# Editing a minibinder against an ANTAR domain-containing protein

The target is an ANTAR domain-containing protein from Intrasporangiaceae.

Target sequence: MSNEQPESGLESQRRFEELSARVAVTQADIAHLHNRLTEAHDRASATDDRADSDRRRIDDLETRADVDRLMLKELYEDGLLSAEHIAQLQDALTSSRKIGAAIGIVMVSRRVSETDAVDILKRASQAANLKLRVIAEEIVYTGDLSTLPPD

Starting binder: GDDIEDEFEEDLEEIEEEAGKIKGRAARILKEVVREYRAYDDDDDDDDDDDDLALLAYNLLSLISQVLKVVKQAKKFRNQ

Predicted complex (target, then binder):
């Protein structure tokens, strides 16, 4: 019955662009917040701890699966997500975890940034005309990066 | 002295308050991303849109993870 698509492509792109813009604003706010914490800590401790963003990139990837669980638990306990929202997130989170794992593998194997790893995977998806999650699943299952485009 | 400790405590309180606001905003965006993802899955029409939404969810989860780490660190400092 709902097989008509008069405006779905335009509306979907508008919604995606809106969501992307809000995520970008959130990213900037978090970067600012992290800097504020670092500066406050440096002032209070009278010590200078710096230069740790590259190392944390690898650690973040190793802990993301655990943090996903902790994040959902905390958001649920704070009343920000209901049990229904968590159930609805299950499928989307599964795809995101596979993509995240593939990003980590590319970052380590090719020694590139997260942004570059995402670009490599997106280019592979476009070149093969396969969903990004399909490319990611193959990388996670085989560990073989030979079919990916160069940096 | 005490003024430095008071300022640090106030900084931590402000950081935790801002982190809470960002966490709430990120959770709301995440709910909207999931709703859009399910809409695409039902349509069975454009695979690239599903991938874009999955990447957006991945980025958002990473950002929420960073906010939670800030909150955890701020609470750790306040308990010392």
């Amino acid at each position: 019955m709902s097989n008509e698509q008069p405006e779905s492509g335009l509306e979907s792109q508008r919604r995606f662009e809106e969501l992307s813009a809000r995520v970008a604003v959130t990213q900037a706010d978090i970067a600012h917040l992290h800097n504020r914490l670092t500066e406050a800590h440096d002032r209070a401790s009278a010590t200078d701890d710096r230069a740790d963003s590259d190392r944390r990139r690898i650690d973040d990837l190793e802990t993301r699966a655990d943090v996903d669980r902790l994040m959902l638990k905390e958001l649920y306990e704070d009343g920000l997500l209901s049990a229904e929202h968590i159930a609805q997130l299950q499928d989307a989170l599964t795809s995101s975890r596979k993509i995240g794992a593939a990003i980590g593998i590319v970052m380590v194997s090719r020694r590139v940034s997260e942004t570059d790893a995402v670009d490599i995977l997106k280019r592979a998806s476009q070149a093969a005309n396969l969903k990004l999650r399909v490319i990611a699943e193959e990388i996670v299952y085989t560990g073989d990066l030979s079919t990916l485009p160069p940096d | 002295g005490d003024d430095i400790e008071d300022e640090f405590e106030e900084d931590l309180e402000e950081i935790e308050e801002e982190a809470g606001k960002i966490k709430g905003r990120a959770a709301r965006i995440l709910k909207e991303v999931v709703r859009e993802y399910r809409a695409y899955d039902d349509d069975d029409d454009d695979d690239d849109d599903d991938d874009d939404l999955a990447l957006l969810a991945y980025n958002l989860l990473s950002l929420i993870s960073q906010v939670l780490k800030v909150v955890k660190q701020a609470k750790k400092f306040r308990n010392q």

Every structure here is computed rather than measured, as is every verdict on whether an edit strengthens, weakens or preserves binding.

## Charged side chains and the target's L75–L93 stretch

What does R25I+K31R do to the starting design, our initial baseline? Binder R25 hydrogen-bonds to target T26 and forms a salt bridge with D29, while binder K31 meets the target's L80 backbone, L81 and H85. The mutant is predicted to bind more weakly. R31 keeps the lysine's contacts, but I25 only grazes T26, so the lost polar interactions are the likely cost.

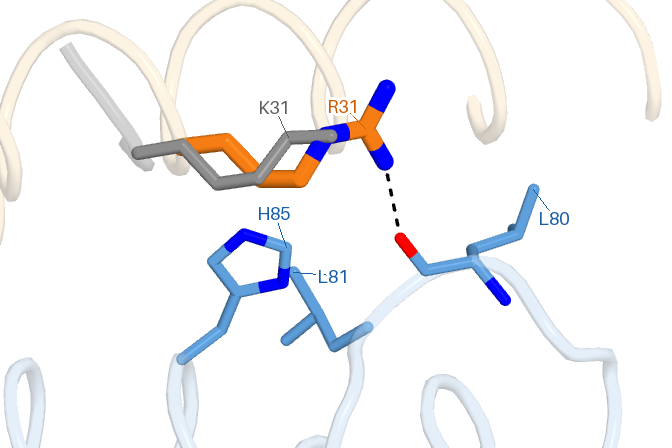
Binder edit K31R beside target L80, L81 and H85, with the old side chain gray, the new one orange and target residues blue. The close-ups each come from a single predicted structure, whose polar contacts are dashed; the text follows the consensus of the predictions, so the two can differ.

How does K31L+L55F fare? Binder K31 donates that backbone hydrogen bond, and L55 rests against target V118, K122 and L132. Predicted binding is about the same, so the baseline stays. L31 still touches target L81 and H85 without the hydrogen bond, and F55 keeps only V118, suggesting that the lost contacts are dispensable.

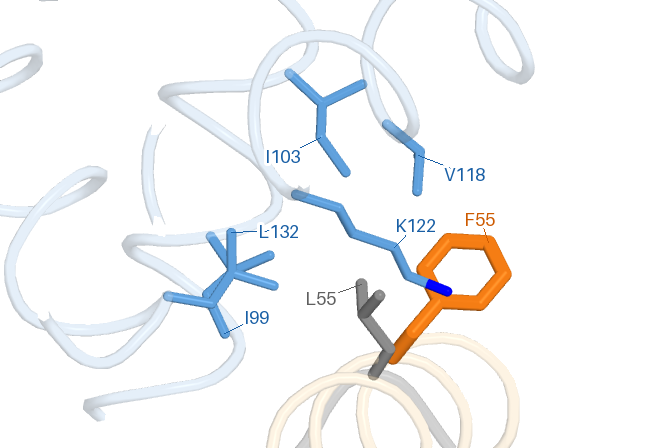
Binder edit L55F near target V118, K122 and L132.

What about E36K+R38Q? Binder E36 forms a salt bridge with target R15, and binder R38 lies against target Q88. The modelled interface deteriorates. Q38 keeps its partner, while K36 touches target R15 and L19. Replacing an attractive pair with neighboring positive charges probably explains the decline.

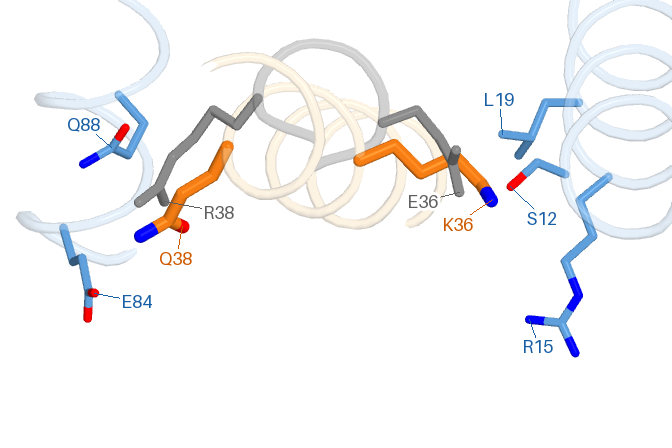
Binder edits E36K+R38Q near target R15, L19 and Q88.

Does the added bulk of A27I+L61F matter? Binder A27 touches target L75, and binder L61 sits against target M71 and L93. Predicted binding hardly moves. I27 stays on L75 and F61 also reaches target L89 and S96, but binder K23 loses target L75, D78 and L80. The gains and losses may cancel.

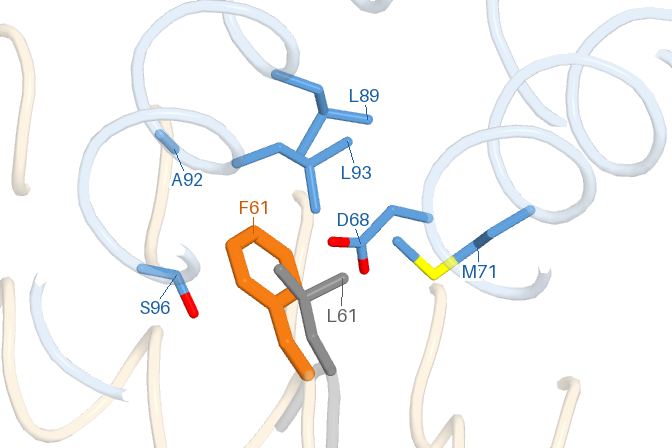
Binder edit L61F among target M71, L89, L93 and S96.

What follows from K23L+F77L? Binder K23 pairs with the target's acidic E74 and D78 and lies along L75 and L80; binder F77 covers target L37 and H41. These edits are predicted to impair binding. L23 has no stable partner, and L77 retains only H41. Losing the charge that complements an acidic patch is a plausible cause, though the missing ring may contribute.

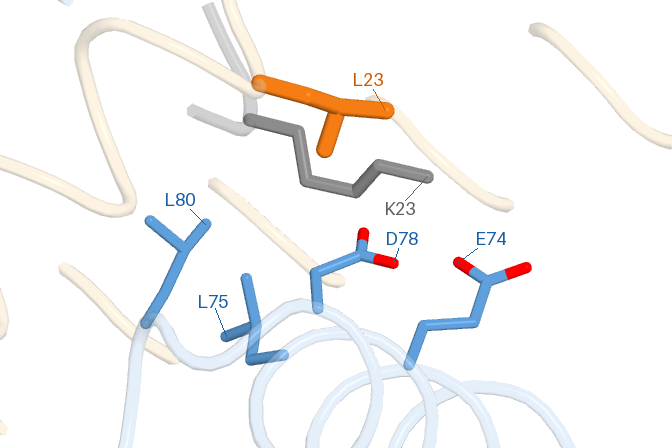
Binder edit K23L beside target E74, L75, D78 and L80.

Does G24V+I64M change anything? Binder G24 just brushes target L80, and binder I64 contacts target M71. The modelled interface holds steady. V24 now rests on L80 and M64 stays on M71, while other contacts come and go. Both sites appear to have room for a different nonpolar side chain without needing one.

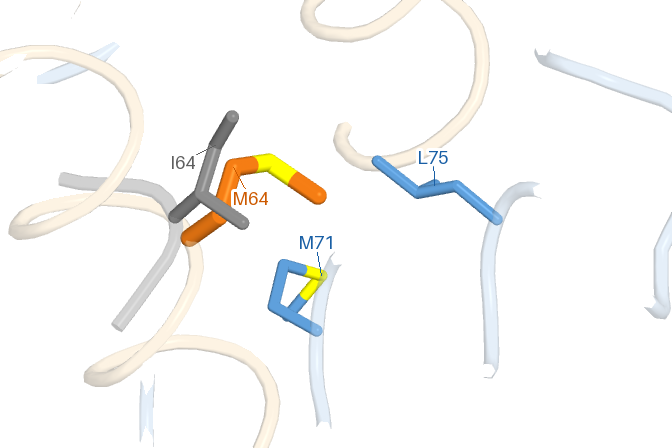
Binder edit I64M beside target M71 and L75.

## Along the target's long N-terminal helix

What happens with F8Y+Q73I? Binder F8 lies over target A40, H41 and A44, and binder Q73 touches target L37. The mutant is predicted to bind about as tightly as the baseline. Y8 keeps the same neighbors, as might be expected of a similar ring. I73 adds target I58, while binder F77 slips off L37, perhaps an even trade.

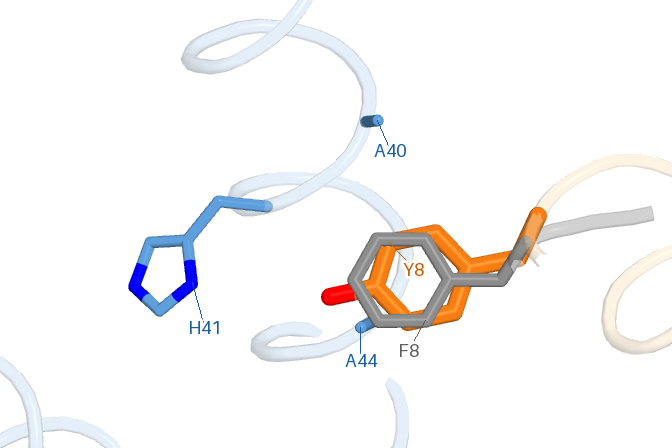
Binder edit F8Y against target A40, H41 and A44.

And L12E+I15L? Binder L12 skims target L37, while binder I15 nestles among target L33, R36 and L37. Weaker binding is predicted. L15 retains those partners, but E12 makes no lasting contact, and nearby binder F8 and D11 lose target H41 and A40, respectively. A charge beside this nonpolar patch may disturb the fit, although neither edit is tested alone.

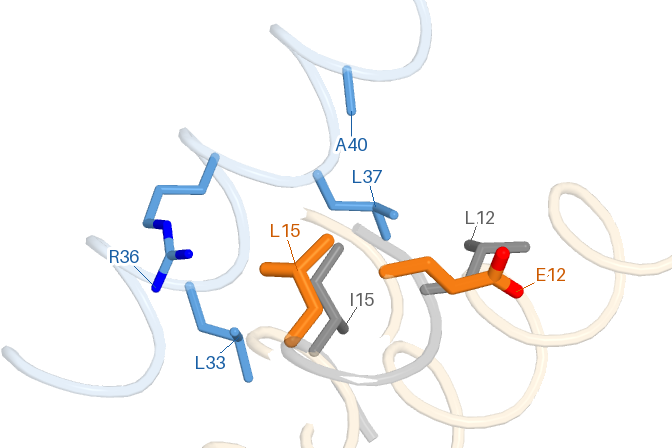
Binder edits L12E+I15L near target L33, R36, L37 and A40.

How does the interface respond to E32F+R35Q? Binder E32 touches target L19 and forms a salt bridge with R22; binder R35 has no regular target partner. The pair is predicted to impair binding. F32 keeps L19 but cannot pair with the arginine, Q35 remains unengaged, and binder V33 loses L19. The missing charge or the ring's bulk could be responsible.

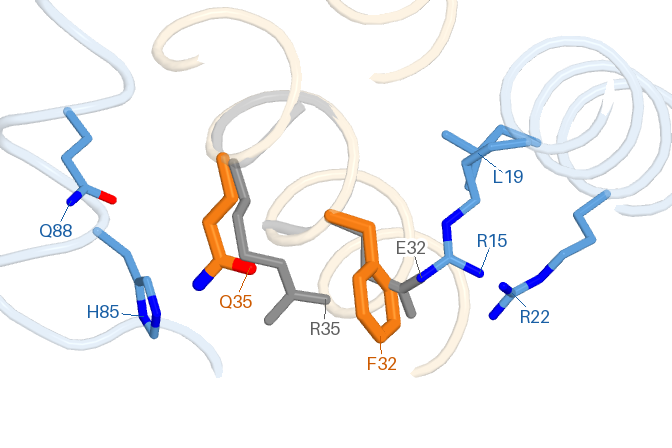
Binder edits E32F+R35Q near target R15, L19 and R22.

What do the new charges in I29D+L61R do? Binder I29 leans on target R22, and binder L61 on target M71 and L93. Predicted binding is essentially unchanged. Both replacements keep those contacts and add salt bridges, binder D29 to target R22 and binder R61 to target D68. The cost of pulling charged groups out of water may offset their attraction.

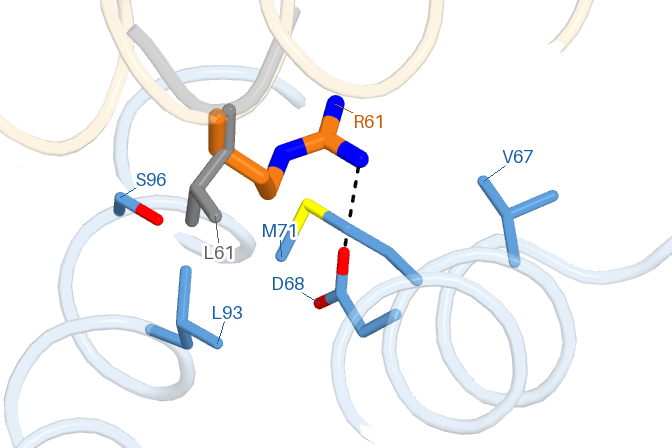
Binder edit L61R beside target D68, M71 and L93.

What if that arginine comes in V33P+L61R? Binder V33 touches target L19 from within the binder's first helix, and L61 again starts against target M71 and L93. This mutant is predicted to bind far more weakly, and no reliable bound arrangement emerges. Since L61R is tolerated alongside I29D, suspicion falls on the proline, which lacks the backbone hydrogen-bond donor a helix needs.

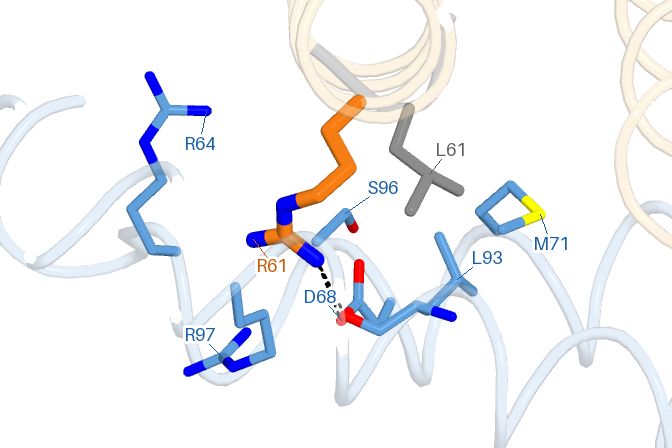
Binder edit L61R with target R64, D68, M71 and L93.

Where does R25D+A26G lead? Binder R25 engages target T26 and D29, and binder A26 makes glancing contact with T26. The modelled interface deteriorates. Neither new residue holds on to the target. Aspartate may be repelled by D29 and glycine may loosen the helix, but this result and the R25I mutant together point toward a useful role for the arginine.

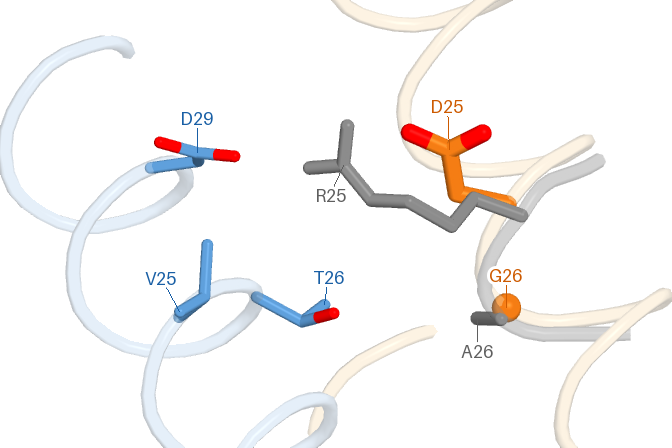
Binder edits R25D+A26G near target V25, T26 and D29.

Do the tryptophans of R28W+F77W make a difference? Binder R28 has no persistent target contact, while F77 sits on target L37 and H41. Predicted binding stays level. W77 keeps both neighbors, and W28 meets target R22 as binder E32 loses its salt bridge there. That bridge therefore seems replaceable, at least when another contact takes over.

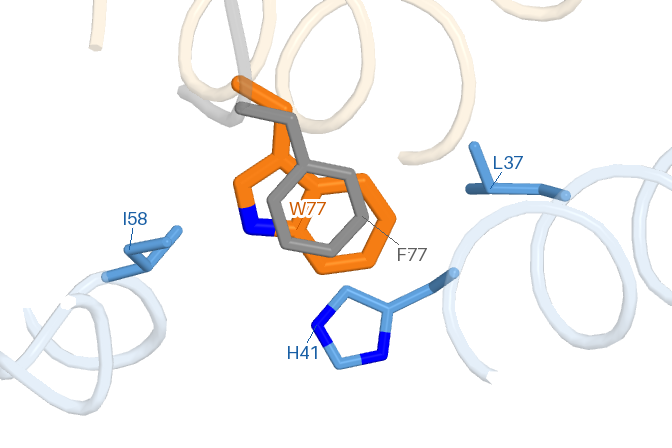
Binder edit F77W near target L37, H41 and I58.

## The binder's second helix and its surroundings

What comes of D49M+D52L, made on the still unchanged starting design? At the beginning of the binder's second helix, D49 only grazes target S12, while D52 touches target F16 and forms a salt bridge with K122. The mutant is predicted to bind more tightly and becomes the baseline.

M49 now lies against target Q13 and F16, and L52 against target F16 and L132. Binder D48 also gains hydrogen bonds to target S125 and the L132 backbone. Nonpolar side chains probably suit the surface around F16 better than aspartates, even at the price of a salt bridge, though the credit belongs to the pair.

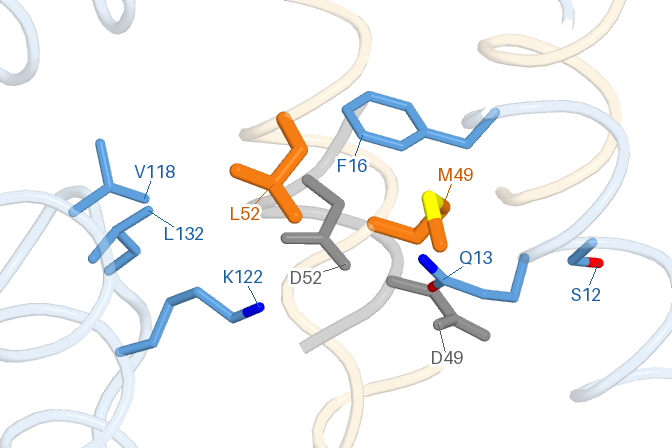
Binder edits D49M+D52L among target Q13, F16, K122 and L132.

How does this baseline take A57E+L60Q? Binder A57 lightly brushes target L89, and binder L60 now rests on target V23. The modelled interface deteriorates sharply. E57 meets target A92 and Q60 stays on V23, while binder Y40 and D48 lose hydrogen bonds to target S12 and L132, respectively. The likely problem is burying polar groups against nonpolar side chains that cannot hydrogen-bond with them.

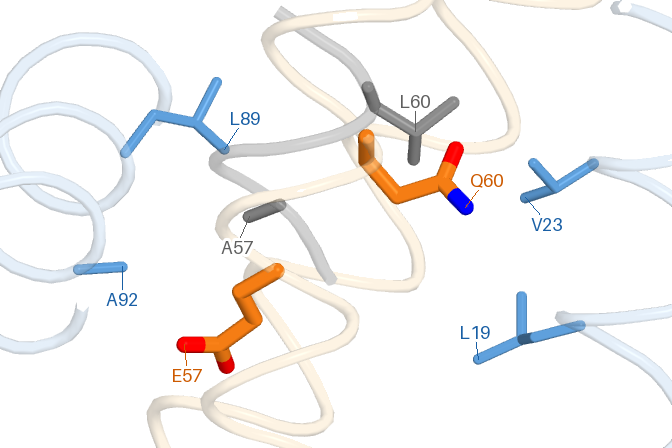
Binder edits A57E+L60Q near target L19, V23, L89 and A92.

What is the effect of F8I+D47A? Binder F8 spans target A40, H41 and A44, while D47, in the binder's loop, is only just in reach of target K131. Little changes in predicted binding. I8 settles on target R43 and A44, and the A47 backbone hydrogen-bonds to K131. Neither the ring nor the acid appears essential.

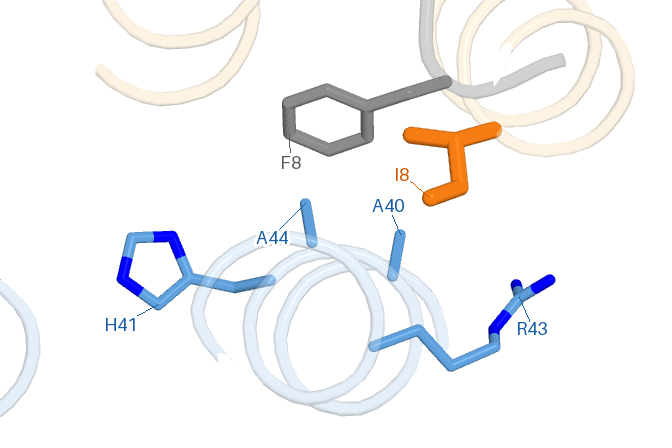
Binder edit F8I beside target A40, H41, R43 and A44.

How about I15E+L63K? Binder I15 contacts target L33, R36 and L37, and binder L63 contacts target T26, Q27 and I30. The modelled interface is comparable to the baseline. K63 keeps Q27 and I30, while E15 keeps its neighbors and forms a salt bridge with R36 as binder E14 loses its own. The carbon stems of these charged residues may preserve enough packing.

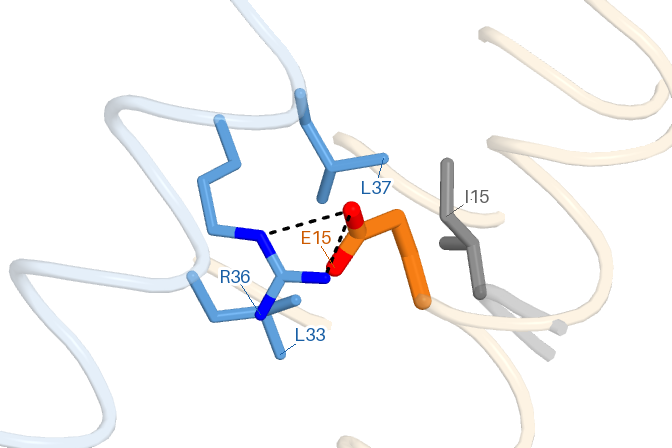
Binder edit I15E against target L33, R36 and L37.

## The pocket around target M71 and L93

What does L61M+K72R bring? In the current baseline, binder L61 touches target L72 and L93, while binder K72 has no steady partner on the target. The edits are predicted to improve binding, and both are carried forward. M61 retains the leucine's contacts and adds target D68 and M71; R72 remains unengaged. Flexible methionine may fit this pocket more closely, although an indirect contribution from the arginine cannot be excluded.

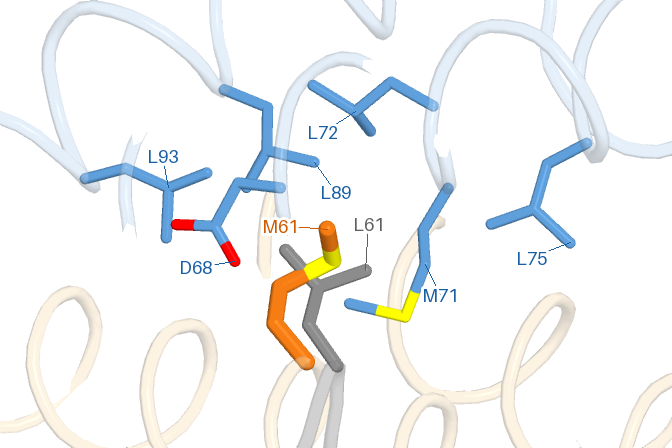
Binder edit L61M among target D68, M71, L72 and L93.

How do the aromatic rings of L55W+M61F compare? Binder L55 now touches target I99 and I103, and binder M61 sits among target D68, M71, L72 and L93. Predicted binding is much the same, and the baseline stands. F61 keeps the methionine's neighbors, and W55 adds target F16, S96, G100 and E114. Binder K23 meanwhile loses target L75 and D78, as in the earlier mutant carrying F61, so extra bulk may trade contacts in one place for those in another.

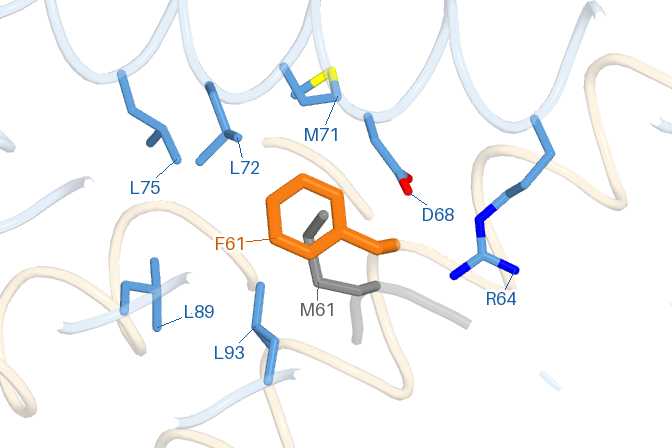
Binder edit M61F among target D68, M71, L72 and L93.

## The whole interface

The best design carries D49M+D52L+L61M+K72R. It is predicted to bind far more tightly than the starting binder, with a confidently modelled interface.

Final binder: GDDIEDEFEEDLEEIEEEAGKIKGRAARILKEVVREYRAYDDDDDDDDMDDLLALLAYNLMSLISQVLKVVRQAKKFRNQ

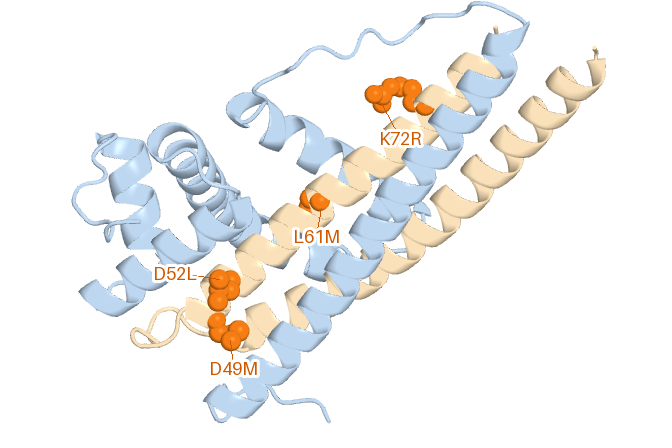
The final complex, with the target pale blue, the binder pale orange and side chains that differ from the start as orange spheres.

The predictions favor a binder whose second helix presents nonpolar side chains: M49 and L52 around target F16, L60 on target V23, and M61 between target M71 and L93. Binder position 61 also accepts phenylalanine or arginine in some combinations, but no mutant that introduces an aromatic ring improves predicted binding.

On the binder's first helix, they favor keeping complementary charges: K23 for target E74 and D78, R25 for target D29, E36 for target R15 and, less certainly, E32 for target R22. Binder positions 8, 31, 55 and 63 look more permissive.

Because the edits come in pairs, these individual assignments remain inferences. With that caution, the predictions argue against removing or reversing those charges, placing proline at binder position 33, or introducing polar groups at binder positions 57 and 60, and possibly 12, where the nearby target surface is nonpolar.